The surface this binder covered on its target, a DUF6129 domain-containing protein from Pseudomonadota, consisted of exposed strand edges, a largely nonpolar patch between them, and a short helix and loop carrying charged side chains. The binder was a 91-residue minibinder built from strands.

Target sequence: MIAPELIETVCQALAGGNARRPGIDRELREAFPGIAFSLCDDNDIPSRHKPLTTGEGFALYGIGSNGHCATLTSDPESASGLAIALTDDDDED

Starting binder: SNDVKIMVEDNSIYAFDPAGRLVRFEVEPGKTEYVKMVDGKPVTLIRVDEYEDKNGYRVYDLTVRDPNGRVSRFLMRVSKSGEPPTLEPLN

Predicted complex (target, then binder):
């Protein structure tokens, strides 16, 4: 379970175009050491999944896990980690 | 090194590296080894076998090679009923 307040804090850290800043993932892992963070391109996320939230240049997805299995979830109570999917404002213009 | 987590969806196998990147492998008939270079490091997934067990689960016999060369083997059972998949270590 990931608290909504934590999700909001992560969004604030990624705001203002920070989602693509080099080293942002390391900073997040240091700030929230109990939370697994995985980066990806938004194009790698199956389109039927809803994000937990979106911001400038990113979408956050919950990652639920059971041992070595993972699922994508839009329910923070089911999430134990976060996927940061980078969106591109000019992809395929 | 953190443990990689696996998701199977559609014709893709997804490897979640909690200290790195989510990597998508598109499964092709007859292909059993998948390697992607991410930030100069390989992430390797080998799908050794795929079959249906007596309870109707689709079973993937997977071998995963991490960037340090360590090899782990798993059985992943996927139900079509929407239940979360399970992963059983074999080594």

At the start, binder I6 paired its backbone with target H68 and A70, while binder G20 and L22 paired with target L39. Binder M7 and F16 covered the patch around target A70, and binder E9 and D10 faced target R48. All structures and outcomes here were computed from models of the interface, and none was measured. Each trial was compared with the best design up to then, called the reference.

Trial 1 looked at E9->M, and the predicted call was stronger binding. The glutamate had formed a salt bridge with target R48 and a hydrogen bond with H49. Methionine gave those up, stayed against target P46 and H49, and reached L72. Binder Y14 also shifted from target P46 to D44, hydrogen bonding to its backbone. Nonpolar contact probably suited this spot better than a charge that is costly to remove from water. M9 was carried forward.

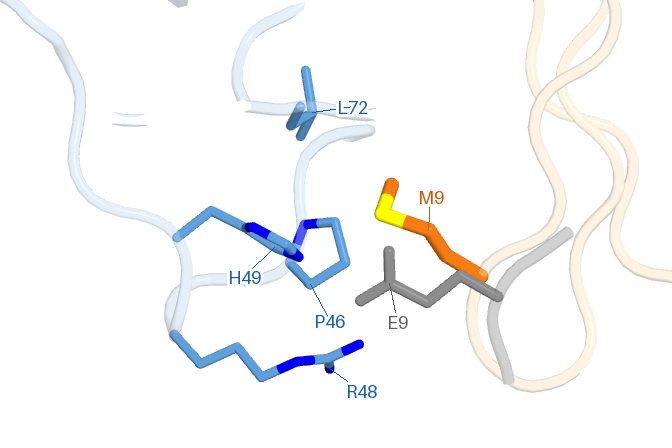
E9->M beside target P46, R48, H49 and L72, with the old side chain gray, the new one orange and target residues blue. Throughout, dashed lines are the polar contacts of just the one model drawn; the text follows the consensus of the predictions, so the two can differ.

When trial 2 introduced I6->A, P18->A and L75->R, the model showed far looser binding. The variant could not be placed reliably on the target. Of these binder residues, only I6 had been in steady contact, through its backbone. Shrinking it or putting a charge at 75 may have disturbed the binder's sheet, but neither was tested alone.

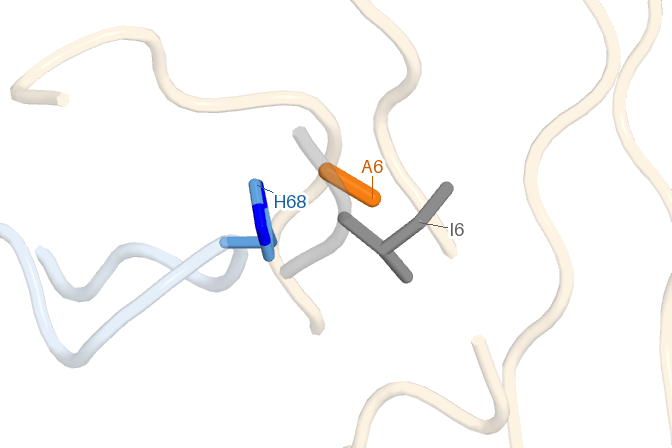
I6->A with target H68.

Trial 3 compared P18->A alone with the reference, and it was predicted to be better. Neither proline nor alanine kept a steady contact with the target, so the contacts did not explain the gain. It did suggest that the previous loss involved the other changes. A18 joined the reference.

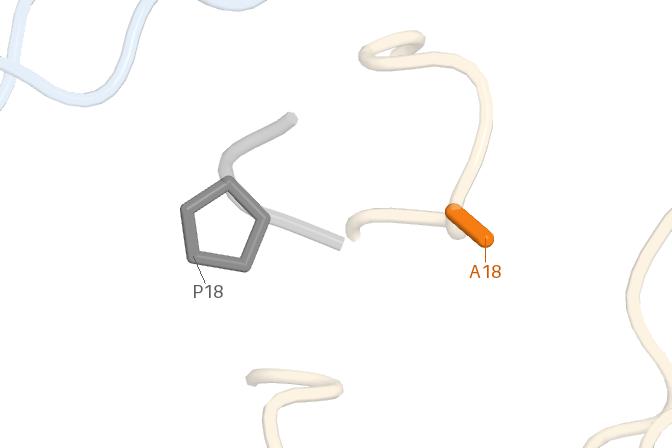
P18->A, with the old binder laid onto the new pose and no target residue near enough to draw.

Trial 4 looked at I6->L, F16->V and L22->E, and the predicted call was much weaker binding. No dependable complex emerged. Binder F16 had rested against target S38, I63 and A70, and binder L22 against target C40. A smaller side chain and a new charge could both have spoiled that packing, although the blame could not be divided among the changes.

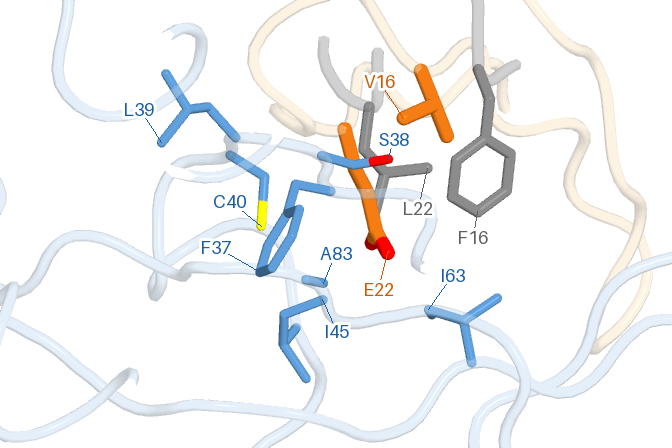
L22->E and F16->V overlaid on the earlier pose, among target residues including S38, L39, C40 and I63.

With F74->L introduced in trial 5, modelled binding became far looser. The phenylalanine had lain against target H68, and the leucine variant had no trustworthy placement. Losing ring contact with the histidine might have mattered, though that inference applied only to this particular background.

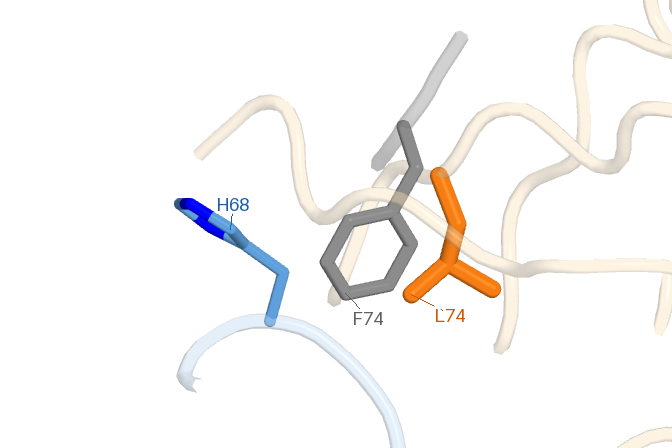
F74->L with target H68.

Trial 6 set R21->Q against the reference, and the prediction was far worse. Arginine and glutamine each only grazed target L39. The change removed a positive charge, but nothing in the contacts accounted for so large a drop.

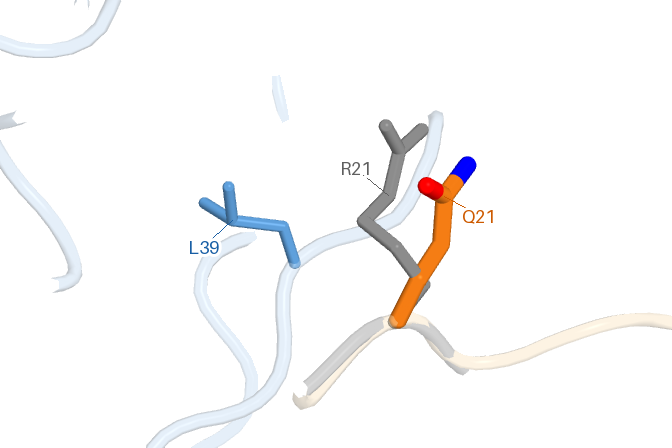
R21->Q beside target L39.

Trial 7 examined Y14->R, which was predicted to reduce binding sharply. The tyrosine had leaned on target D44 and hydrogen bonded to its backbone. Arginine can pair with aspartate, yet this variant found no convincing position on the target. The shape of the ring and its hydroxyl probably mattered more than an opposite charge.

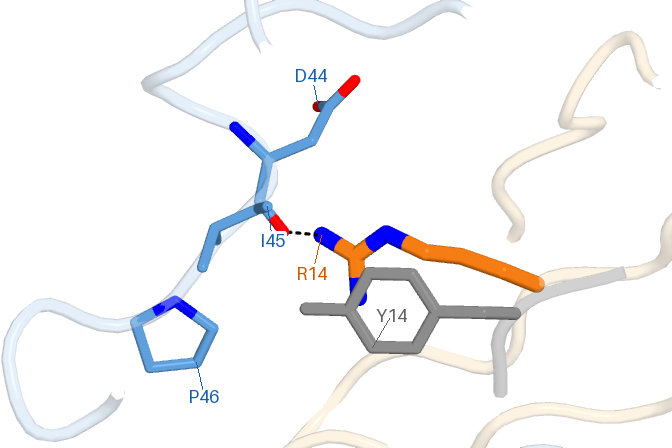
Y14->R with target D44, I45 and P46.

When trial 8 introduced G20->I and R21->Q together, the model showed tighter binding. Isoleucine lost the glycine's backbone bonds to target R29 and L39 and only brushed R29 and S38. Meanwhile, binder Q21 settled against target L39, and the backbone of binder A18 picked up target R29. Since Q21 alone had fared badly, the gain seemed to depend on I20, perhaps through a rearranged turn. Both changes were kept.

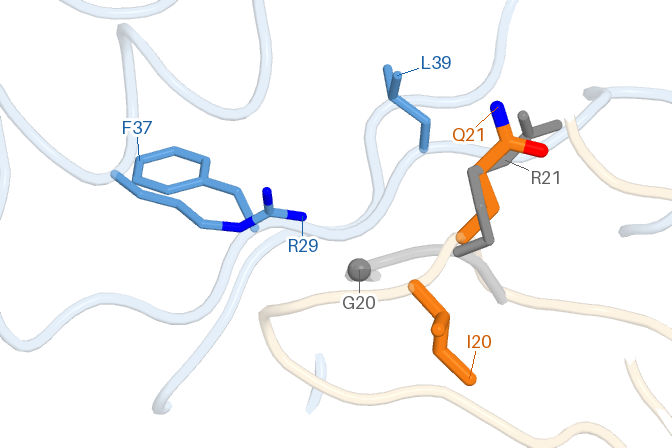
G20->I and R21->Q with target R29, F37 and L39.

Trial 9 compared M9->E, A18->P and F74->L with this new reference, and the computed result was far worse. E9 recovered its polar bonds to target R48 and H49 but lost L72. Proline gave up the backbone bond to target R29, while L74 still met target H68. Each change went in a direction already disfavored by itself, so any of them could have contributed.

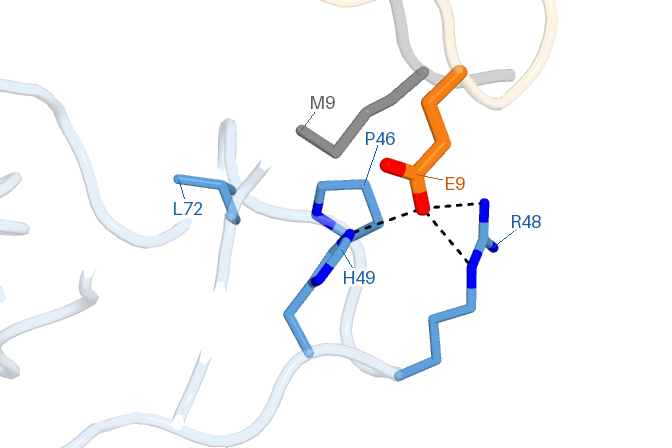
M9->E with target P46, R48, H49 and L72.

Trial 10 looked at D17->L, I20->G and F74->L, and the predicted call was much stronger binding. Glycine restored backbone pairing with target L39, binder F16 regained target S38, and binder L74 held the contact with target H68. The aspartate had only skimmed target R29 and S38, and its replacement had no lasting contact.

The recovered pairing may have helped, but no single change could take the credit. The combination became the reference even though F74->L had been costly alone, a sign that substitutions here did not simply add up.

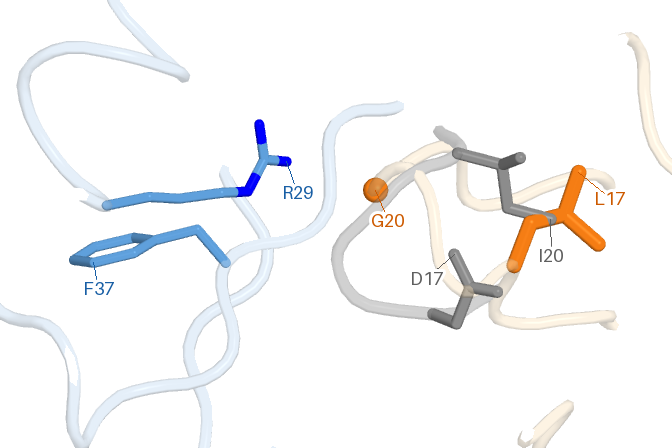
I20->G and D17->L with target R29 and F37.

Introducing M9->F in trial 11 gave looser predicted binding. The ring lay against target P46 and R48 but lost the methionine's contacts with H49 and L72, and binder Y14 slid from target D44 toward P46. Being hydrophobic was apparently not enough, and a flexible chain probably fitted where a rigid ring could not.

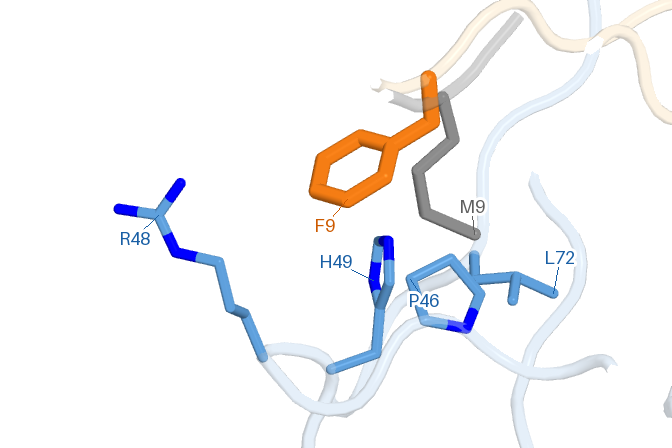
M9->F among target P46, R48, H49 and L72.

Trial 12 set A19->T against the reference, and the two were predicted to be about equivalent. Either residue made only glancing contact with target R29, so this loop position seemed to have room for a slightly larger, polar side chain without gaining from it. The reference kept A19.

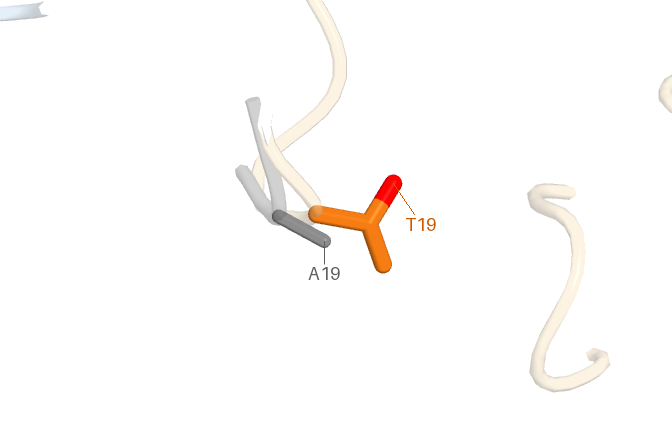
A19->T, with no target residue close enough to be shown.

Trial 13 examined M9->E alone, and the predicted call was weaker binding. The salt bridge to target R48 and the hydrogen bond to H49 returned, but position 9 lost target L72, and binder Y14 stopped leaning on target D44. This mirrored trial 1 in a different background and supported the idea that methionine's fit outweighed the polar bonds.

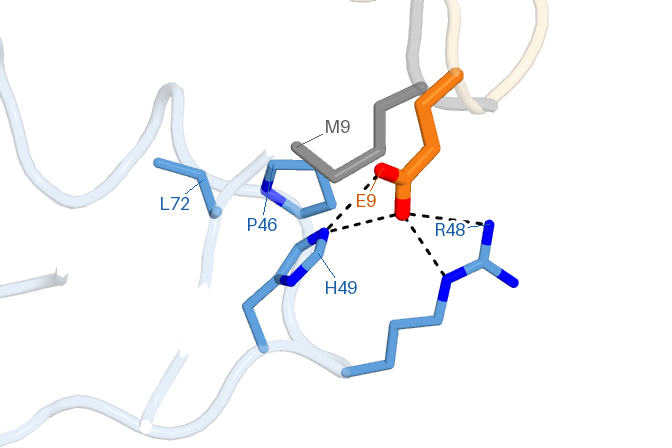
M9->E beside target P46, R48, H49 and L72.

When trial 14 introduced G20->I, modelled binding became far looser. The glycine had paired with the backbone of target L39, and without it no reliable complex was found. Glycine can adopt backbone angles that a branched residue resists, which may have mattered here. Isoleucine had been accepted in trial 8 alongside binder D17 and F74, however, so its cost appeared to depend on L17, L74 or both.

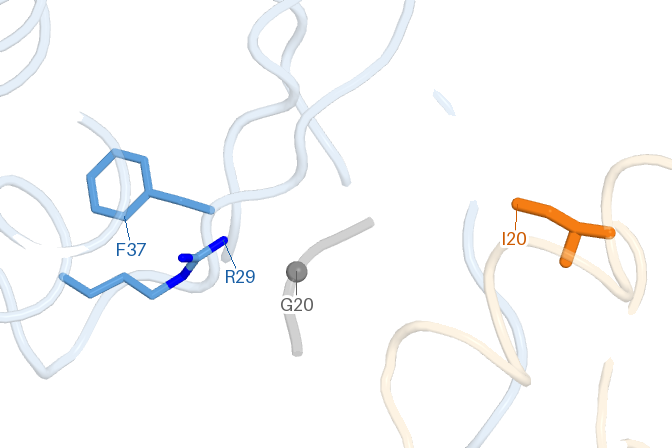
G20->I overlaid on the earlier pose, with target R29 and F37.

Trial 15 compared R24->D with the reference, and the prediction was far worse. The arginine had lain along target D44 and formed a salt bridge with it. The aspartate variant could not be positioned with confidence, plausibly because a long, attracting side chain had become a short, repelling one.

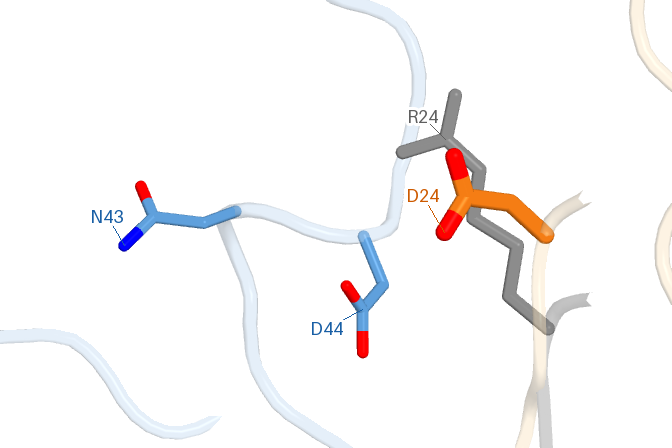
R24->D with target N43 and D44.

Trial 16 looked at M9->E, R24->K and N55->D, and the predicted call was reduced binding. E9 repeated the contact shifts of trial 13. Lysine stayed against target D44 but made no salt bridge, and binder position 55 had no steady contact before or after. Since M9->E alone had produced a similar loss, any extra cost from lysine remained unclear.

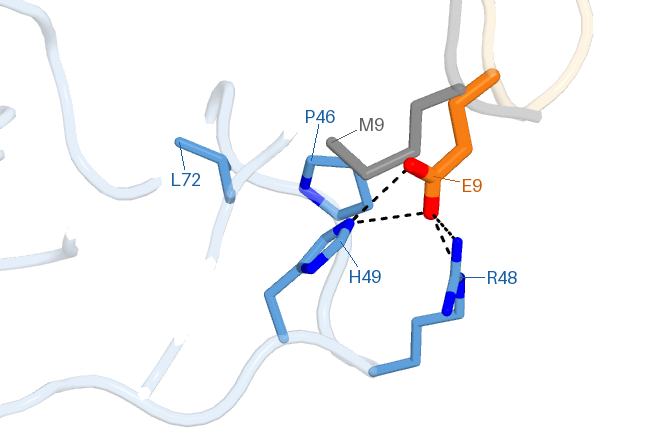
M9->E near target P46, R48, H49 and L72.

With F16->K introduced in trial 17, the model showed far looser binding. The ring had covered target S38, I63 and A70, and the lysine variant had no credible bound arrangement. Burying a charge on that mostly nonpolar patch, with no partner to balance it, was the likely problem.

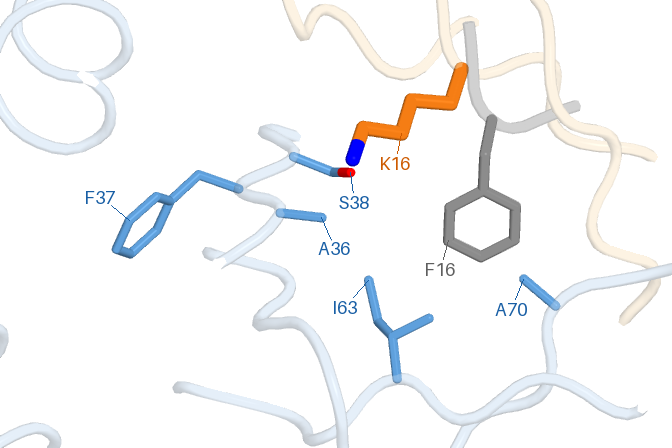
F16->K with target A36, F37, S38, I63 and A70.

Trial 18 set F16->L and L22->S against the reference, and the computed result was far worse. Leucine scarcely reached target S38, I63 and A70. Serine met target S38 and hydrogen bonded to the L39 backbone, but lost the backbone-to-backbone pairing and the C40 contact. Binder M9 also left target P46 and H49, and binder Y14 lost its hydrogen bond to target D44. The smaller side chains seemed to let the interface shift, though their effects could not be separated.

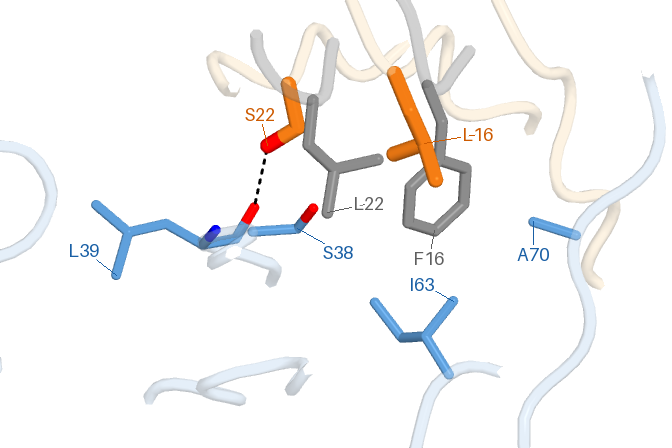
L22->S and F16->L with target S38, L39, I63 and A70, the old binder laid onto the new pose.

The best design overall came from trial 10 and carried E9->M, D17->L, P18->A, R21->Q and F74->L. It was predicted to be far better than the start, with a confidently modelled interface.

Final binder: SNDVKIMVMDNSIYAFLAAGQLVRFEVEPGKTEYVKMVDGKPVTLIRVDEYEDKNGYRVYDLTVRDPNGRVSRLLMRVSKSGEPPTLEPLN

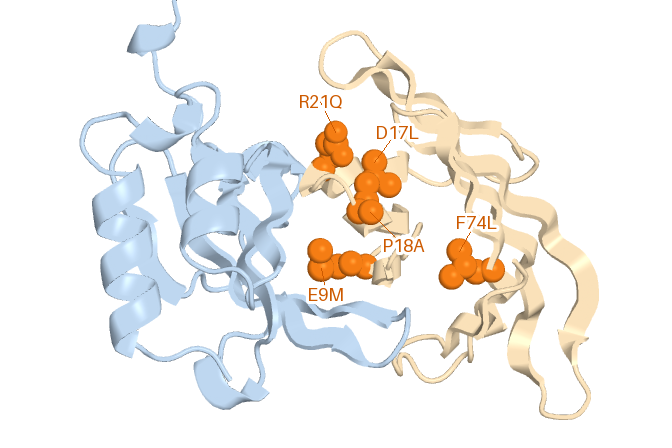
The whole final complex, with the target pale blue, the binder pale orange and side chains that differ from the start as orange spheres.

For anyone designing against this target, the predictions favored backbone pairing at both strand edges, with binder I6 along target H68 and A70, and binder G20 and L22 along target L39. Between them, they favored a large aromatic residue at binder position 16 over target I63 and A70, and a flexible nonpolar methionine at 9 reaching target P46, H49 and L72. Target D44 was best served by tyrosine at 14 and arginine at 24. Binder M7 on target L72, binder D10 on target R48 and binder L87 on target H68 and C69 also persisted, but were never varied.

The predictions disfavored glutamate or phenylalanine at 9, arginine at 14, lysine at 16 and aspartate at 24, along with combinations that shrank F16 while making L22 polar. Binder positions 20, 21 and 74 depended on the rest of the sequence, so the modelled preference was for G20, Q21 and L74 as a set, together with L17 and A18.